The target, RNA polymerase subunit sigma from Prevotellaceae (possibly a single domain of it): MDNSSDTLRLDKFSRQLHNYLLLAHKSALLVSDVDKANLNILLTMLGGLDKDIIDAYYGLFGETAKPVEQLALKYRVTQDALREIIAKDLHRLSISPEWQMMMRRMKPIVQKKIGFTI

The starting nanobody: QVQLQESGGGLVQAGGSLRVSCAASGRTSEIYAMAWFRQAPGKEREFLAAMLGSFYAQYGDSVRGRFTISRDYAKNSVDLQLDGLRPEDTAVYYCAASKILGGAYREGGKDYWGQGTQVTVSS

This is the structural model for those sequences.
Amino acid sequence: MDNSSDTLRLDKFSRQLHNYLLLAHKSALLVSDVDKANLNILLTMLGGLDKDIIDAYYGLFGETAKPVEQLALKYRVTQDALREIIAKDLHRLSISPEWQMMMRRMKPIVQKKIGFTI
Amino acid sequence: QVQLQESGGGLVQAGGSLRVSCAASGRTSEIYAMAWFRQAPGKEREFLAAMLGSFYAQYGDSVRGRFTISRDYAKNSVDLQLDGLRPEDTAVYYCAASKILGGAYREGGKDYWGQGTQVTVSS
Repeated sequence: MDNSSDTLRLDKFSRQLHNYLLLAHKSALLVSDVDKANLNILLTMLGGLDKDIIDAYYGLFGETAKPVEQLALKYRVTQDALREIIAKDLHRLSISPEWQMMMRRMKPIVQKKIGFTI
Repeated sequence: QVQLQESGGGLVQAGGSLRVSCAASGRTSEIYAMAWFRQAPGKEREFLAAMLGSFYAQYGDSVRGRFTISRDYAKNSVDLQLDGLRPEDTAVYYCAASKILGGAYREGGKDYWGQGTQVTVSS
């Protein structure tokens, strides 16, 4: 269903974005279509390949969530390498001003769920 | 339909530094990975570093800690910073690009190669 049980090695900022991406997959109530459109714009900052990996891993924008095992096979890398690619993508976005602004504008319930406190 | 052009090679004294750059042009949207190799006279081509996607780097064992691969978005290039150079680093340095991520660090998996840039390290 989703990758909430995967053992990505994430810092605090990357964890916040990771949690939001999981929420975007599972809750249309908490992450609306407008929120998803803004998220899609944020993700384009990664570049095409990296965005494709993130979209598939988190099951975003009409995709089904795909496990690391399947994606590693598709891209012909080790599972550890794929986890590192995902972690670096999340880190890059998590420290961006665009993401920080998005977090500050979220509803308080969403901020709490992703582990962000003002 | 991708062209790769290396630059930045030259002569440097032992202990010095150089930055080699690889500019890609053409249908670059299909490129998943870019990598650097080198070949010294009489030796097999050696993997140095790869950029897998935009942000994840891998390194060959012999150069770990001394060489750094990075993307220069202003120049649309993938660069290799060569620090702590030794005479045994003397070689032709080649940029390569791959349409698959897993091919980034294997010579046989490359779709495109540059012409190479000479790095010579004097003692």

The site is mostly helical, with target Arg76 and Val77 in a loop. The nanobody's CDR1 and CDR3 meet a largely hydrophobic patch formed by target Leu49, Tyr75 and Val77, while CDR2 lies against target Leu46, Asp50 and the helical stretch from Ala81 to Arg92. Numbering runs sequentially along each chain, without an antibody scheme. All the structures and binding effects here are predicted, not measured.

The first mutant is L101Y, in CDR3, where the leucine rests against target Leu49, Tyr75 and Val77. As far as binding goes, the substitution is predicted to be strongly detrimental, so the starting design remains the running best. The mutant cannot be placed reliably on the target. My guess is that a long, rigid ring with a polar tip fits poorly where the branched leucine sits.

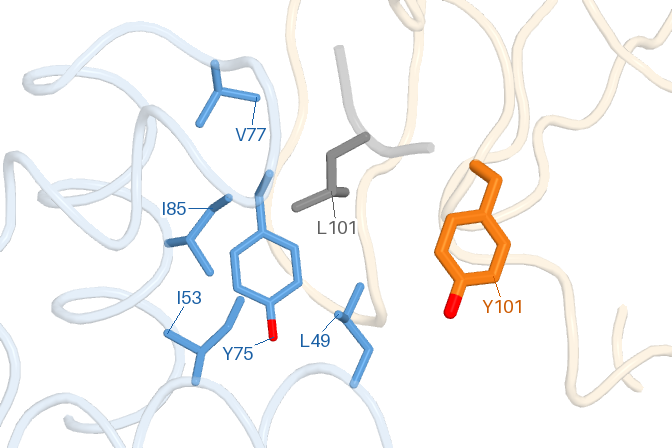
L101Y laid onto the earlier design's pose, with the old side chain gray, the new one orange, and target Leu49, Ile53, Tyr75, Val77 and Ile85 blue. Here and below, any dashes link polar atoms that lie close in one sampled model; some don't hold up in repeat predictions, and the text doesn't count them.

Next door in CDR3, I100Q replaces an isoleucine that only grazes target Arg76. Versus the running best, this mutant is predicted to be the stronger binder, and it is carried forward. The glutamine makes equally little contact with Arg76, but over in CDR2, binder Phe55 gains packing against target Lys88. A polar side chain may suit this edge of the interface, though the local contacts don't explain the gain.

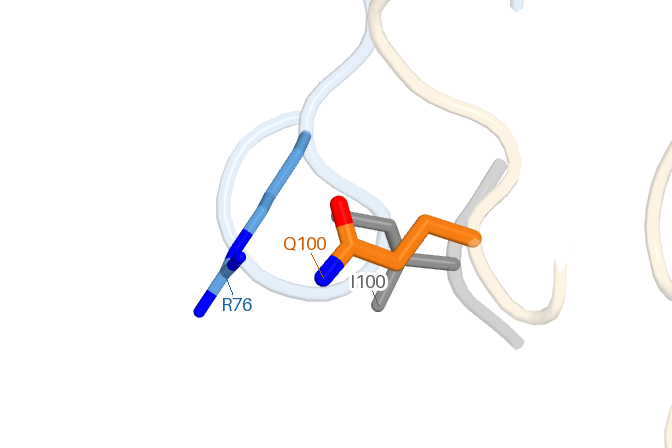
I100Q beside target Arg76.

Y56R changes a CDR2 tyrosine that lies along target Ala81, Glu84, Ile85 and Lys88. Once modelled, the mutant is judged much worse than the running best. It has no dependable pose from which to read contacts. Arginine could in principle pair with target Glu84, but it probably gives up the ring's fit along the helix while bringing positive charge near target Lys88.

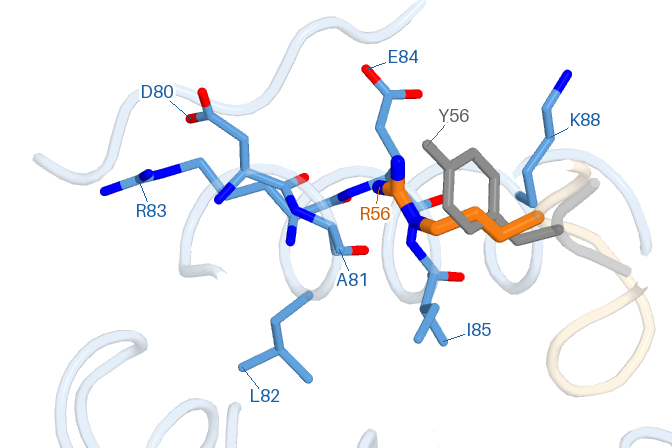
Y56R laid onto the earlier design's pose, with target Asp80 through Ile85 and Lys88.

In CDR1, Y32F removes the hydroxyl from a tyrosine that leans on target Leu49 and Tyr75. The computed verdict is reduced binding. Phenylalanine keeps both partners, so the contacts leave the loss unexplained. The hydroxyl may help through solvation or by holding the ring in position.

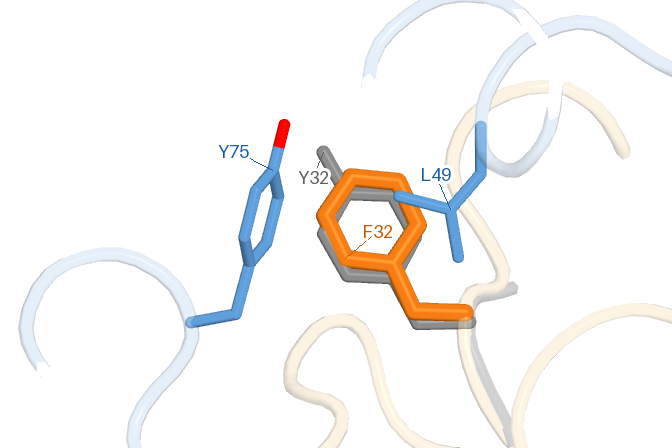
Y32F with target Leu49 and Tyr75.

Y56W returns to the tyrosine that covers target Ala81, Glu84, Ile85 and Lys88. For binding to the target, this substitution is expected to be very harmful. No convincing complex emerges. Aromatic character alone is evidently insufficient, and the broader indole may not lie along the helix as tyrosine does.

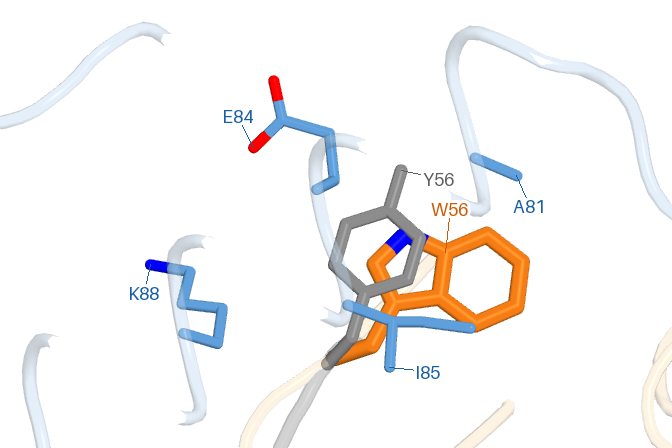
Y56W superimposed on the earlier design's pose, near target Ala81, Glu84, Ile85 and Lys88.

L101Y comes up again, now alongside binder Gln100, replacing the leucine that touches target Leu49, Tyr75 and Val77. Against the running best, it is predicted to be by far the weaker binder. Its placement is again uncertain. Seeing this with either neighbour at position 100 suggests that the trouble lies with the tyrosine itself.

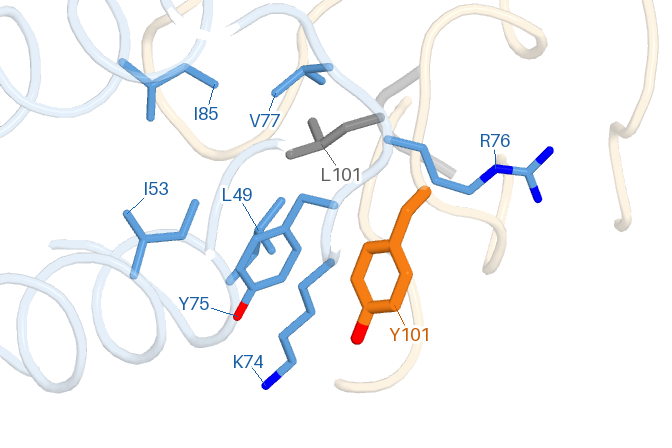
L101Y among target Leu49, Ile53, Lys74 through Val77, and Ile85.

G102P alters the CDR3 glycine whose backbone hydrogen-bonds to the backbone of target Tyr75. The calculation rates this mutant as severely impaired, and gives it no trustworthy position on the target. Proline lacks an amide hydrogen and sharply restricts the backbone, so it could well disrupt the loop shape that this bond requires.

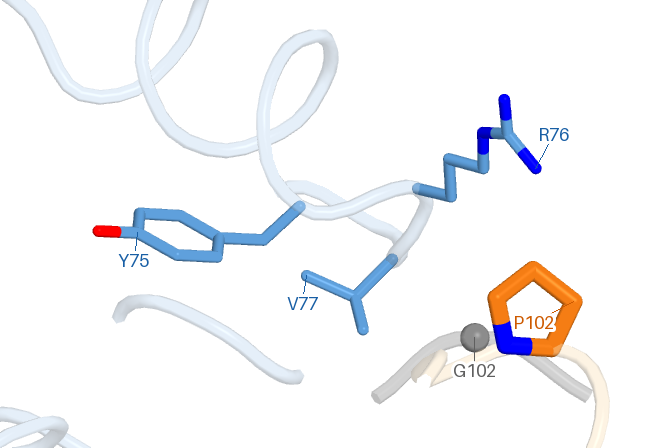
G102P laid onto the earlier design's pose, beside target Tyr75, Arg76 and Val77.

F55E puts an acid in place of the CDR2 phenylalanine that contacts target Leu46, Lys88, Asp89 and Arg92. The predicted verdict is greatly reduced binding. Glutamate forms a salt bridge with Arg92 and still packs against it, but loses the other three partners, and binder Ser54 loses its hydrogen bond to the backbone of target Leu46. One ion pair apparently cannot replace the ring's broad packing, and target Asp89 may repel the new charge.

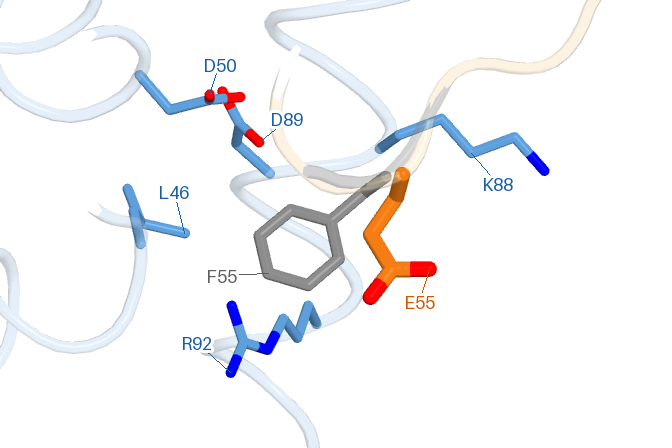
F55E with target Leu46, Asp50, Lys88, Asp89 and Arg92.

S54F replaces that CDR2 serine, which hydrogen-bonds to the backbone of target Leu46 and, through both its hydroxyl and its own backbone, to target Asp50. Where binding is concerned, the substitution is modelled as highly detrimental. The ring settles against target Leu46 and Gly47, and only the backbone bond to Asp50 survives. The new packing seems a poor exchange for the hydroxyl's bonds.

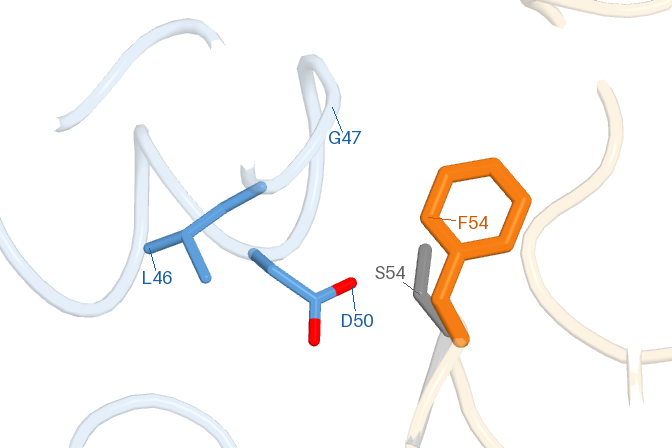
S54F with target Leu46, Gly47 and Asp50.

G102R gives a long, charged side chain to the glycine that pairs with the backbone of target Tyr75. Compared with the running best, this mutant is expected to bind far more weakly. The model finds no reliable arrangement for it. Since arginine and proline are so different, I suspect the loop needs glycine's small size or backbone freedom to approach the target.

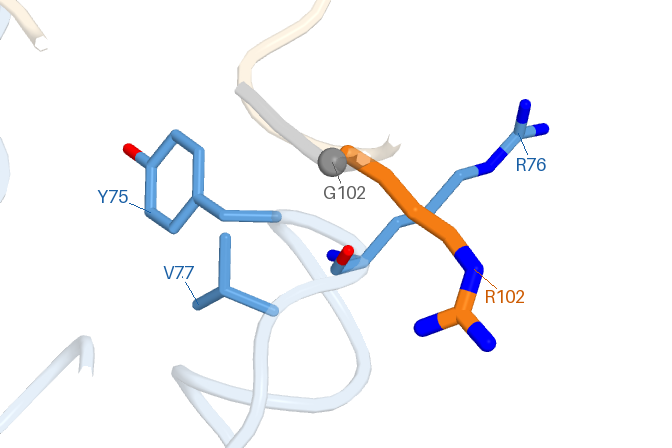
G102R superimposed on the earlier design's pose, with target Tyr75, Arg76 and Val77.

Q100Y swaps out the glutamine acquired earlier, which just brushes target Arg76. On evaluation, the mutant shows a large predicted loss, so glutamine stays. Tyrosine does pack against Arg76, but binder Phe55 loses its contact with target Lys88. That distant contact appears with glutamine and is absent with both isoleucine and tyrosine, so position 100 may influence how the whole nanobody sits.

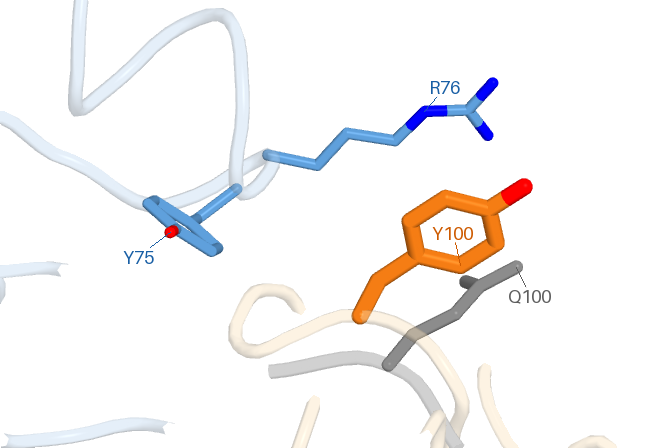
Q100Y beside target Tyr75 and Arg76.

G53M adds a side chain at a CDR2 glycine that makes only glancing contact with target Leu49 and Asp50. The verdict from the model is sharply reduced binding. The bound geometry is too uncertain to interpret. Methionine may crowd the target or distort the loop, since light contact at a glycine need not mean there is room to spare.

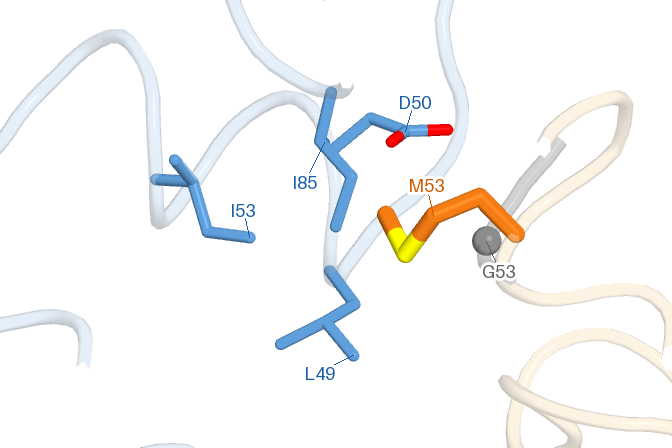
G53M with target Leu49, Asp50, Ile53 and Ile85.

L52E changes the CDR2 leucine that sits against target Ile85. As for binding, the substitution is predicted to be very damaging. The mutant has no well-defined pose. A likely cause is the cost of stripping water from a carboxylate next to a hydrophobic side chain.

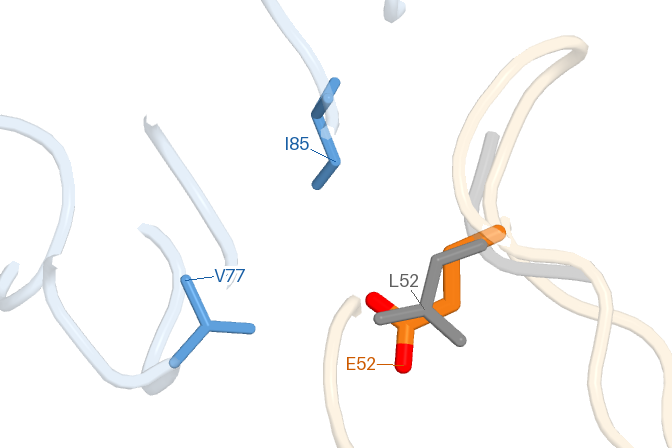
L52E laid onto the earlier design's pose, near target Val77 and Ile85.

Y32W enlarges the CDR1 ring that meets target Leu49 and Tyr75. Next to the running best, this mutant is computed to be a much weaker binder. Tryptophan touches the same residues, so once more the contacts offer no explanation. Taken with the phenylalanine result, it suggests that both tyrosine's size and its hydroxyl matter.

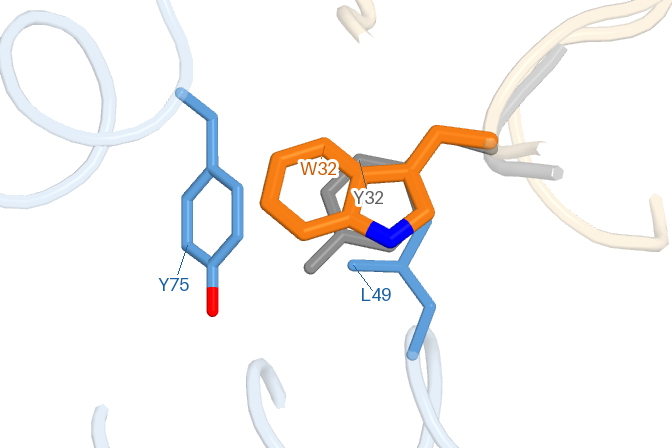
Y32W with target Leu49 and Tyr75.

S54Y revisits the serine that bonds to target Asp50 and the backbone of target Leu46. Put through the prediction, the substitution comes out strongly detrimental. No credible pose results. Tyrosine has a hydroxyl, but presumably holds it too far out to stand in for serine's, and like phenylalanine it adds considerable bulk.

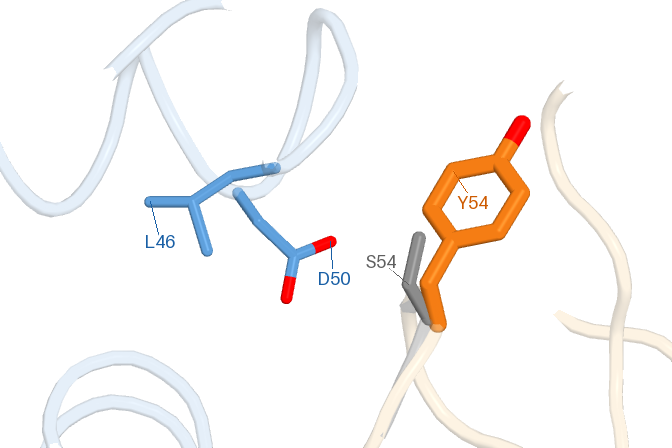
S54Y beside target Leu46 and Asp50.

Y56A trims away the ring that spans target Ala81, Glu84, Ile85 and Lys88. The modelled verdict is reduced binding, though the loss is milder than with arginine or tryptophan. Alanine retains only Glu84 and Ile85; elsewhere, binder Tyr32 loses target Tyr75 and binder Phe55 loses target Leu46. A small residue probably allows docking where an ill-fitting large one interferes, but seats the nanobody less well than tyrosine.

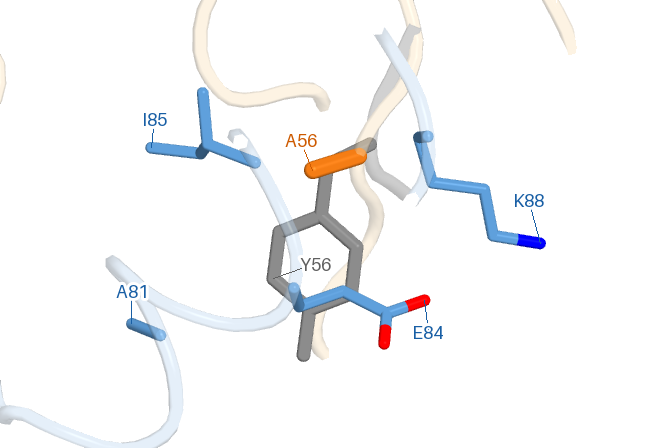
Y56A with target Ala81, Glu84, Ile85 and Lys88.

A33T changes a CDR1 alanine that has no persistent contact with the target. As far as binding goes, it is predicted to be beneficial, and the mutant becomes the running best. Threonine makes no lasting contact either, so the effect is presumably indirect. It may brace neighbouring binder Tyr32 or the adjacent loops, but that is conjecture.

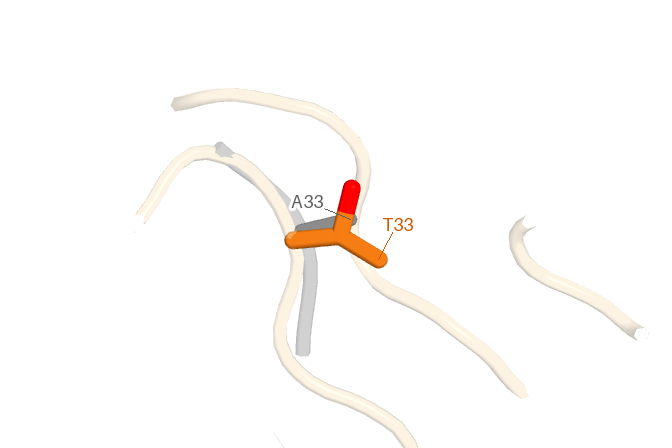
A33T, with no target residue near enough to be drawn.

The best design overall carries A33T and I100Q: QVQLQESGGGLVQAGGSLRVSCAASGRTSEIYTMAWFRQAPGKEREFLAAMLGSFYAQYGDSVRGRFTISRDYAKNSVDLQLDGLRPEDTAVYYCAASKQLGGAYREGGKDYWGQGTQVTVSS

It is predicted to bind far better than the starting nanobody, with moderate confidence in the modelled interface. Most of the original contacts persist. Binder Phe55 now also reaches target Lys88, and binder Leu101 reaches target Ile85, while binder Leu52 is no longer among the main contacts.

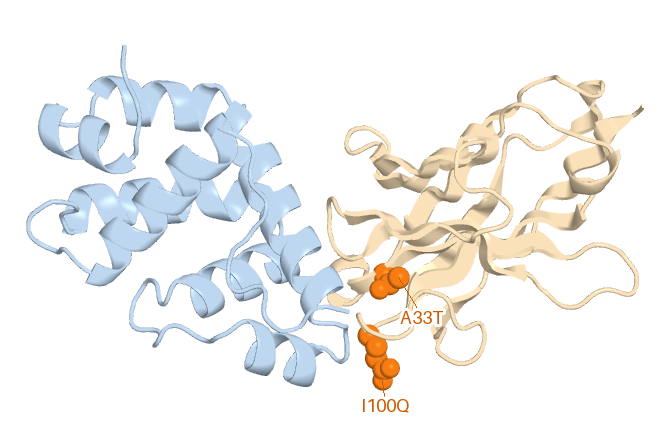
The whole final complex, with the target pale blue, the binder pale orange and the side chains that differ from the start as orange spheres.

For this target, the predictions favor closely fitted hydrophobic and aromatic side chains, supported by hydrogen bonds close to the binder's backbone. The patch around target Leu49 and Tyr75 takes a tyrosine at binder position 32 and a leucine at 101. The helical stretch from target Ala81 to Arg92, for all its charges, prefers binder Phe55 and Tyr56 to the charged replacements tried. Binder Ser54 supplies a short hydroxyl-bearing side chain for target Asp50 and the Leu46 backbone, and binder Gly102 pairs with the backbone of target Tyr75. Around that core, the predictions favor keeping the binder's Leu52 and Gly53, with neutral polar residues at the margins: threonine at 33 and glutamine at 100. They argue against larger rings at 32 and 56, trimming 56 to alanine, aromatics at 54, 100 and 101, acids at 52 and 55, arginine at 56, and replacing either glycine.